Variants of a minibinder against an SMI1/KNR4 family protein

The target is an SMI1/KNR4 family protein from Bacilli.

Target sequence: MWMNFISKISEIEEKYGDSVNSGVPNTVFSALMKKHNVWPNNEVMGDYKRFLSQVNGIDFNGFILYGISQKTNPDIIDEDVYDIFEMNIIWHEESSNNSYFFLGESGMSWYVYDTFDRVYKELDLPSGDLVNKYSTLDDLLESVLKTALN

Starting binder sequence: YRIPKKRRKIAYLRELLGILLAQRERHRAAKAARGGDDSEEEEILMEQIEEAIESIRRKLARAVEQLAELEREAAAQ

Predicted starting complex, target first:
């Protein structure tokens, strides 16, 4: 389960005097639920909420999983997080990306939910070519975090 | 560990800022080509790009300052 990989990342970070972000508080989730039309669907929103409850984004070993910043919710104090809505604005400047909901990236890949195909994907950065498909967010997270720990 | 990590973050932030600055220039050029009129959607998009530029600049400035502190600590040891 990908949660064990979060624990491993936390151990490595602590060894070097750093840390992973804490999970996002429930009060922030209430406000996120009120931000209608920003989520591809309820299933993706619910799955991402479970991720955020464990850790507010990841920036480890060149792998970035987005989270929630002060820009989206002023109660967030984390300063080293890449805001998921801001990053989607950036990537959606390229119109060929409009069908994707971006969840993260590495130096070689984007990690997304494809709203047309209704599956999670790893896409080649910058071509957008398909690299891998995942039926669930859990499978995507396990793949990404396992790779980041190698 | 911490110094190379911070350098990678700075490099990423510089790259992202470059992408955002290019996006801003493309929007400005498109506006000039239309004779200066923007729809409400285009004004909102430009504002979002400007806010993202400022956000990334703040993150970059902070990361540069943090790297300098880490380098001072390493030199003192």

Every structure and every effect on binding described here is a computed prediction, not a measurement.

1. Q: The binder's Arg62 rests against the target's Glu79 and forms a salt bridge with it. How does a variant with lysine in place of Arg62 fare against the starting design, our template?
A: It is predicted to fare about equally, so the template stays. Lysine keeps both the packing and the salt bridge, which suggests that either long, positive side chain serves here.

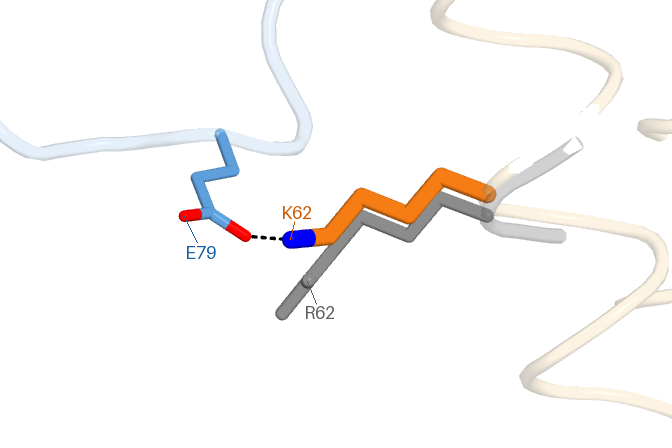
Lysine in place of Arg62 beside the target's Glu79, with the old side chain gray, the new one orange and the target blue. These views use one predicted model apiece and draw its polar contacts as dashes; some don't hold up in repeat predictions, and the text doesn't count them.

2. Q: The binder's Tyr1, in a loop at the start of the chain, hydrogen-bonds to the target's Glu13 and lies against its Tyr16. Does arginine in place of Tyr1 make a stronger binder?
A: No, it is predicted to be weaker. Arginine still reaches Tyr16 but loses the hydrogen bond. This variant alone cannot tell us whether the lost bond or the new side chain is responsible.

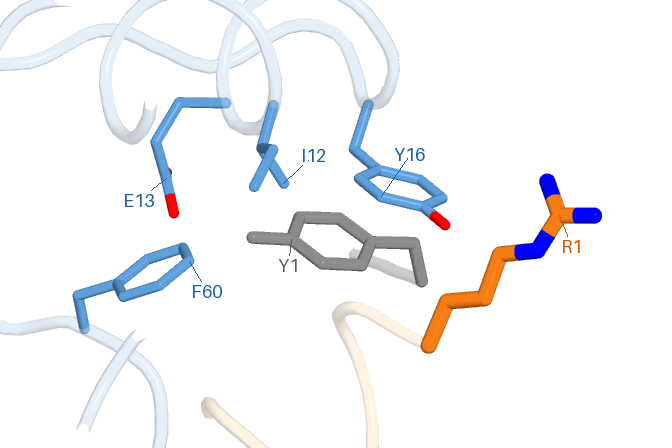
Arginine in place of Tyr1, with the target's Ile12, Glu13, Tyr16 and Phe60.

3. Q: Ile56, in the binder's second helix, has no steady contact with the target. Would phenylalanine in place of Ile56 be a step backward?
A: No, it is a large predicted step forward, and this variant becomes the template. The ring lies against Glu86 and Ile90 on a target helix, probably filling space that the shorter isoleucine cannot reach. Contacts shift elsewhere too: the binder's Lys9 gains a salt bridge to the target's Asp59, while the binder's Lys5 trades one with the target's Asp18 for a hydrogen bond to the Asp59 backbone.

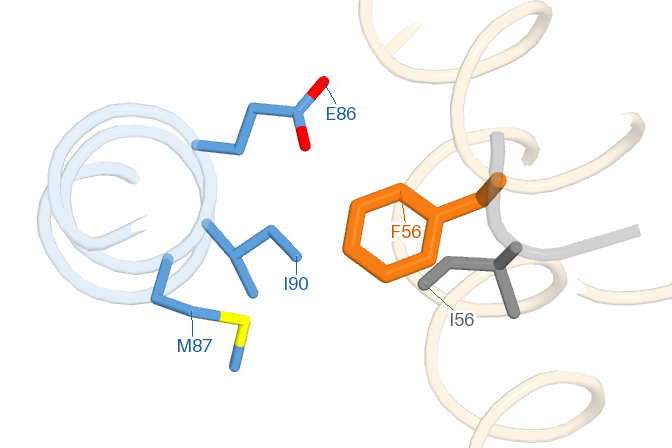
Phenylalanine in place of Ile56, with the target's Glu86, Met87 and Ile90.

4. Q: Leu16, in the binder's first helix, nestles among the target's Tyr82, Met87 and Ile90. Does phenylalanine in place of Leu16 disrupt association with the target?
A: Yes, the modelled association suffers. The ring keeps Met87 and Ile90 but exchanges Tyr82 for the target's Trp91, and contacts near the binder's N-terminus rearrange. Leucine's smaller, branched shape may simply fit this hydrophobic patch better.

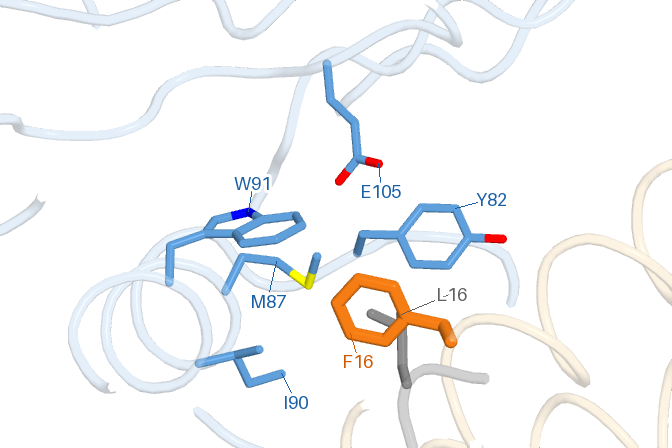
Phenylalanine in place of Leu16, with the target's Tyr82, Met87, Ile90, Trp91 and Glu105.

5. Q: Lys9, in the binder's first helix, forms a salt bridge with the target's Asp59, hydrogen-bonds to its Asp80 backbone and leans on its Asp80 and Tyr82. What is the binding outcome of glutamate in place of Lys9?
A: A large reduction in predicted binding. Glutamate only grazes Tyr82 and keeps none of lysine's other contacts. The likely cause is repulsion, since the mutation puts a negative charge beside the target's aspartates.

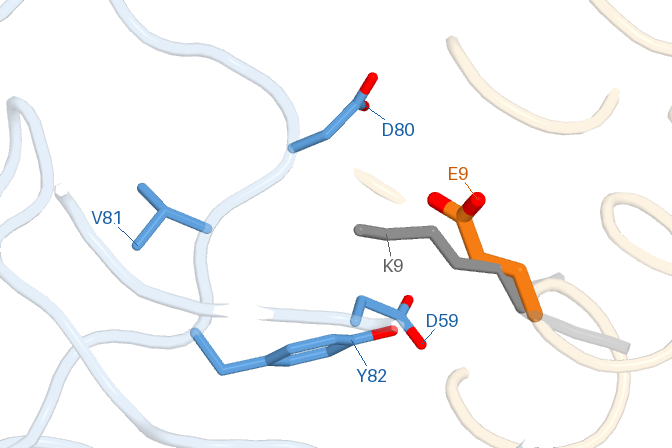
Glutamate in place of Lys9, with the target's Asp59, Asp80, Val81 and Tyr82.

6. Q: Gln23, in the binder's first helix, hydrogen-bonds to the backbone of the target's Ile90 and touches its Glu93. How does phenylalanine in place of Gln23 fare compared with the template?
A: It fares worse in the prediction. The ring stays against Glu93 but cannot make the hydrogen bond, and the binder's distant Lys9 loses its polar links to the target's Asp59 and Asp80. A rigid, bulky ring here may nudge the whole helix out of position.

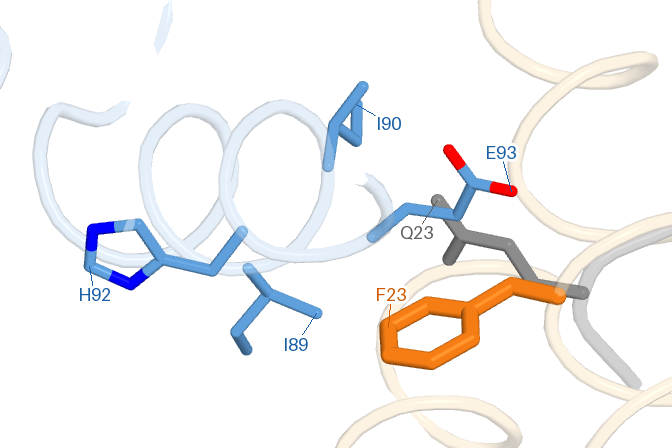
Phenylalanine in place of Gln23, with the target's Ile89, Ile90, His92 and Glu93.

7. Q: The template still has Gln23, bonded to the target's Ile90 backbone and touching its Glu93. Is the variant with lysine in place of Gln23 a stronger binder?
A: No, it is expected to bind more weakly. Lysine lies on Ile90 and hydrogen-bonds to the backbone of the target's His92, but the binder's Lys9 again loses its hold on the target's Asp59 and Asp80. The new local contacts apparently do not make up for the losses.

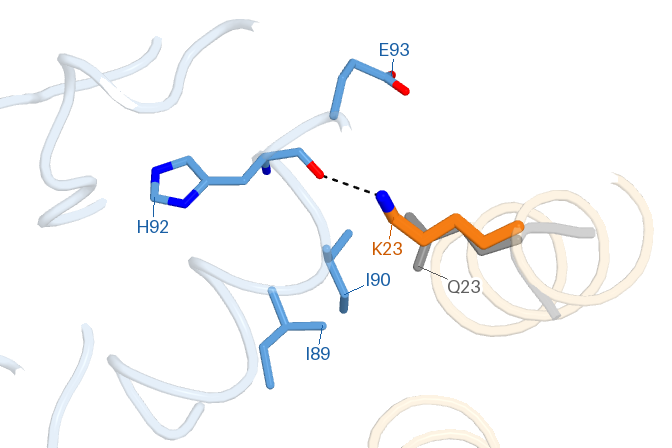
Lysine in place of Gln23, with the target's Ile89, Ile90, His92 and Glu93.

8. Q: Tyr12, in the binder's first helix, sits against the target's Ile64, Tyr82 and Glu105 and hydrogen-bonds to that glutamate. Would arginine in place of Tyr12 be a step backward?
A: Yes, predicted binding worsens. Arginine keeps Tyr82 and forms a salt bridge with Glu105, but loses Ile64. Tyrosine probably suits this mixed surface because its ring covers the hydrophobic part while its hydroxyl serves the acid.

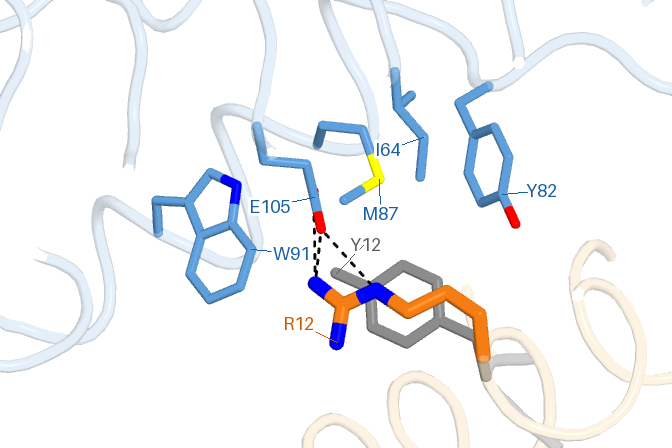
Arginine in place of Tyr12, with the target's Ile64, Tyr82, Met87, Trp91 and Glu105.

9. Q: Arg2, at the start of the binder's first helix, touches the target's Gly17 and hydrogen-bonds to its backbone. Does leucine in place of Arg2 disrupt association?
A: Yes, association is predicted to weaken. Leucine touches the target's Asp18 instead, and the binder's Lys5 and Lys9 lose their polar contacts with the target's Asp59. Arginine may help seat this end of the helix through hydrogen bonding that a leucine side chain cannot offer.

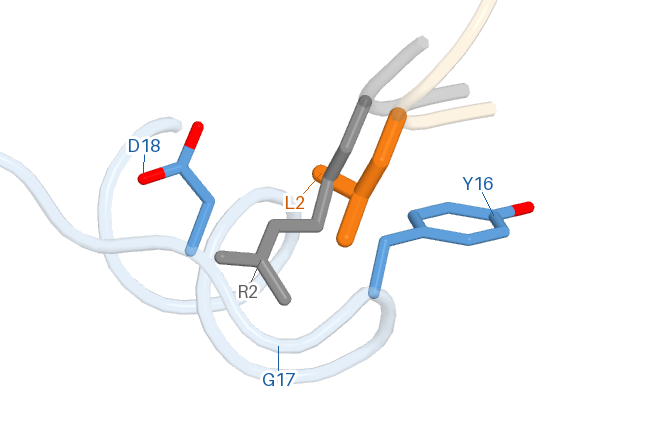
Leucine in place of Arg2, with the target's Tyr16, Gly17 and Asp18.

10. Q: The binder's Gln23 lies beside the target's Glu93 while bonding to its Ile90 backbone. What is the binding outcome of arginine in place of Gln23?
A: A large computed reduction. Arginine forms a salt bridge with Glu93, yet the backbone bond goes, the binder's His27 loses its hydrogen bond to Glu93, and the binder's Gln48 leaves the target's Ile89. The long, charged side chain may be displacing its neighbours from a site they already serve.

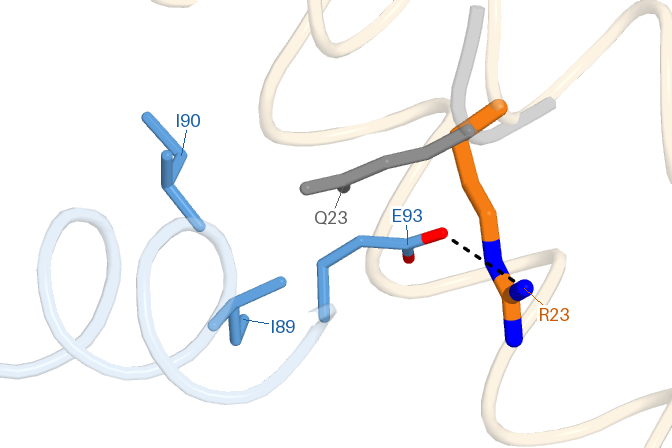
Arginine in place of Gln23, with the target's Ile89, Ile90 and Glu93.

11. Q: Ile19, in the binder's first helix, only brushes the target's Ile90. How does methionine in place of Ile19 fare?
A: It is predicted to fare better, and it joins Phe56 in the template. Methionine settles against the target's Ile90 and Trp91, probably because its longer, flexible chain reaches hydrophobic surface that isoleucine misses. On the binder's second helix, Ser55 and Lys59 also pick up the target's Lys71 and Ser69, respectively.

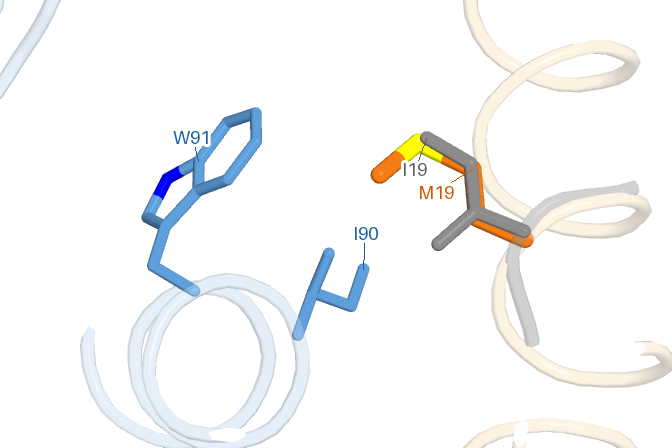
Methionine in place of Ile19, with the target's Ile90 and Trp91.

12. Q: In this template, Tyr1 lies against the target's Glu13 and Tyr16 and hydrogen-bonds to Glu13. Does glutamine in place of Tyr1 give a stronger binder?
A: Yes, it is predicted to be stronger, and the mutation enters the template. Glutamine makes only glancing contact with Tyr16, so the contacts do not explain the gain. It also lacks the Glu13 hydrogen bond, making that loss alone an unlikely explanation for arginine's result in variant 2.

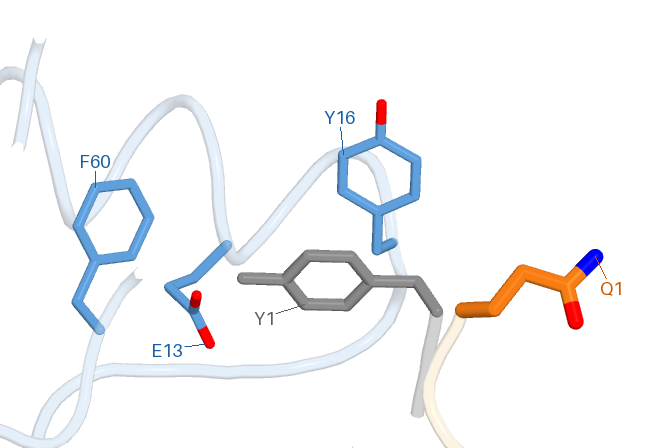
Glutamine in place of Tyr1, with the target's Glu13, Tyr16 and Phe60.

13. Q: The updated template retains Gln23, with its bond to the target's Ile90 backbone and its contact with the target's Glu93. Would methionine in place of Gln23 be a step backward?
A: No, the prediction is more like standing still, and glutamine stays. Methionine gives up the hydrogen bond but spreads over the target's Ile89, Ile90 and Glu93. That bond therefore seems dispensable, at least in this template.

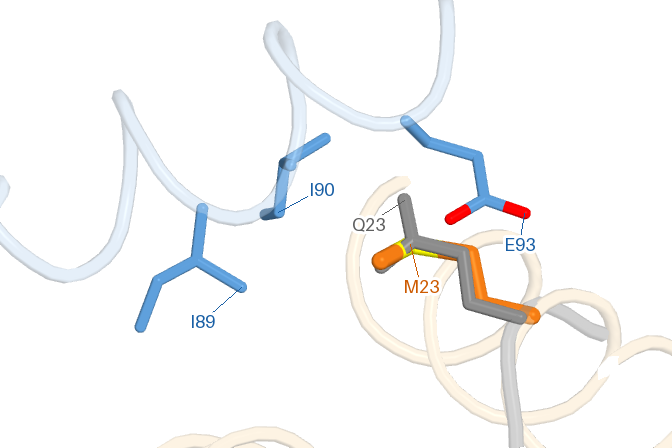
Methionine in place of Gln23, with the target's Ile89, Ile90 and Glu93.

14. Q: The binder's Phe56 rests on the target's Glu86 and Ile90. Does lysine in place of Phe56 disrupt association?
A: Yes, the modelled association is severely disrupted. Lysine forms a salt bridge with Glu86 but leaves Ile90, and the binder's Lys9 loses its bridge to the target's Asp59. Together with variant 3, this suggests that the position needs a large hydrophobic surface, for which a charge pair is a poor substitute.

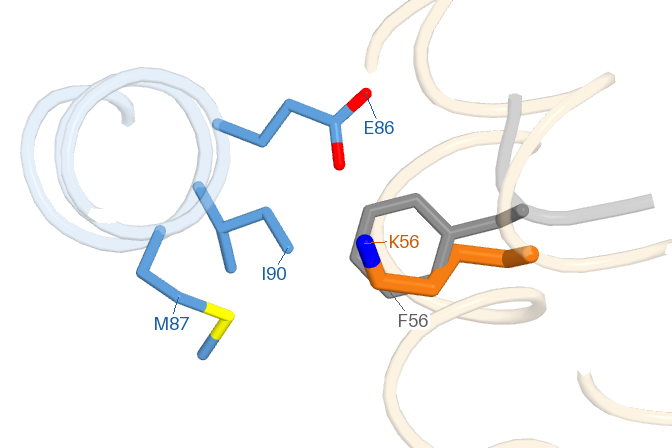
Lysine in place of Phe56, with the target's Glu86, Met87 and Ile90.

15. Q: Arg26, in the binder's first helix, lies along the target's Glu93 and forms a salt bridge with it. What is the binding outcome of lysine in place of Arg26?
A: No meaningful shift is predicted, and the template keeps arginine. Lysine loses the packing but preserves the salt bridge, so charge seems to matter more than shape here.

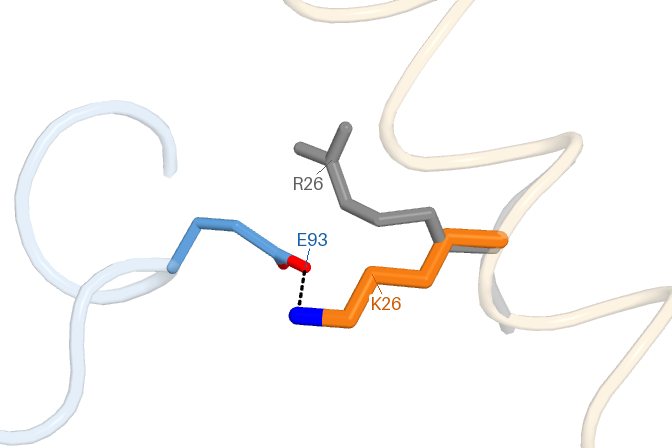
Lysine in place of Arg26, with the target's Glu93.

16. Q: The binder's Lys9 now forms salt bridges with the target's Asp59 and Asp80, while still bonding to the Asp80 backbone and leaning on the target's Asp80 and Tyr82. How does glutamate in place of Lys9 fare in this template?
A: It is predicted to fare worse. Once more, glutamate scarcely reaches Tyr82 and loses the aspartates. A penalty in both templates supports the idea that this acidic patch repels a negative side chain.

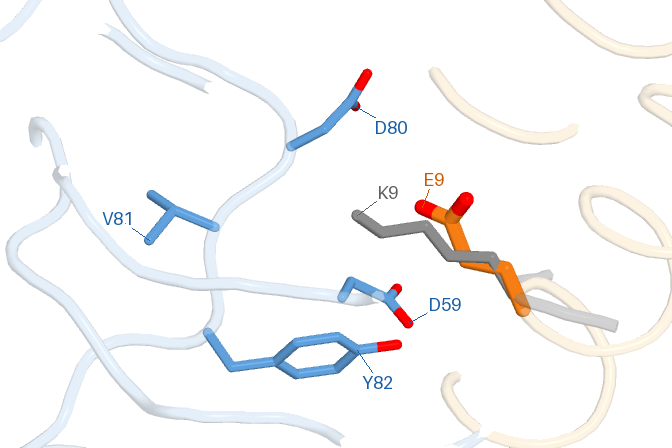
Glutamate in place of Lys9, with the target's Asp59, Asp80, Val81 and Tyr82.

17. Q: The binder's Gln23 still bonds to the target's Ile90 backbone and touches its Glu93. Is the variant with isoleucine in place of Gln23 a stronger binder?
A: No, it is expected to bind about as well, so the template is unchanged. Isoleucine touches only Glu93, and the binder's Gln48 loses the target's Ile89. The position seems to tolerate uncharged, nonaromatic side chains, although methionine and isoleucine are tested in a later template than phenylalanine, lysine and arginine.

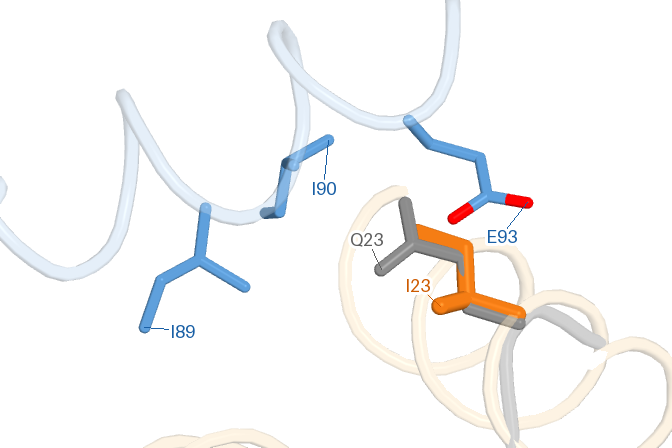
Isoleucine in place of Gln23, with the target's Ile89, Ile90 and Glu93.

The best design overall is variant 12, which is predicted to bind far better than the start. It carries glutamine in place of Tyr1, methionine in place of Ile19 and phenylalanine in place of Ile56.

Its sequence: QRIPKKRRKIAYLRELLGMLLAQRERHRAAKAARGGDDSEEEEILMEQIEEAIESFRRKLARAVEQLAELEREAAAQ

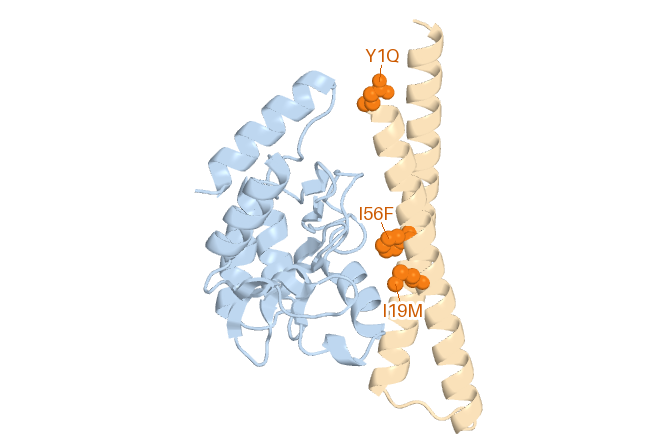
The whole final complex, with the target pale blue, the binder pale orange and the side chains that differ from the start as orange spheres.

So what does this target want from a binder? The predictions favor well-fitted hydrophobic cover for the target's Tyr82, Met87, Ile90 and Trp91. On the binder, that means phenylalanine at position 56 above all, methionine at 19 and leucine at 16, with tyrosine at 12 spanning the target's Ile64, Tyr82 and Glu105.

Around that core, they favor positive side chains facing the target's acids: lysine at binder position 9 for Asp59 and Asp80, and either arginine or lysine at 26 and 62 for Glu93 and Glu79, respectively. Arginine is preferred to leucine at binder position 2, and glutamine to tyrosine or arginine at 1. Glutamine, methionine and isoleucine serve about equally at 23.

The predictions argue against a negative charge at binder position 9, phenylalanine at 16 or 23, and a positive charge at 12, 23 or 56. At each of those last positions a variant gains a salt bridge yet loses predicted binding, so a new charge pair has to be weighed against the contacts it displaces.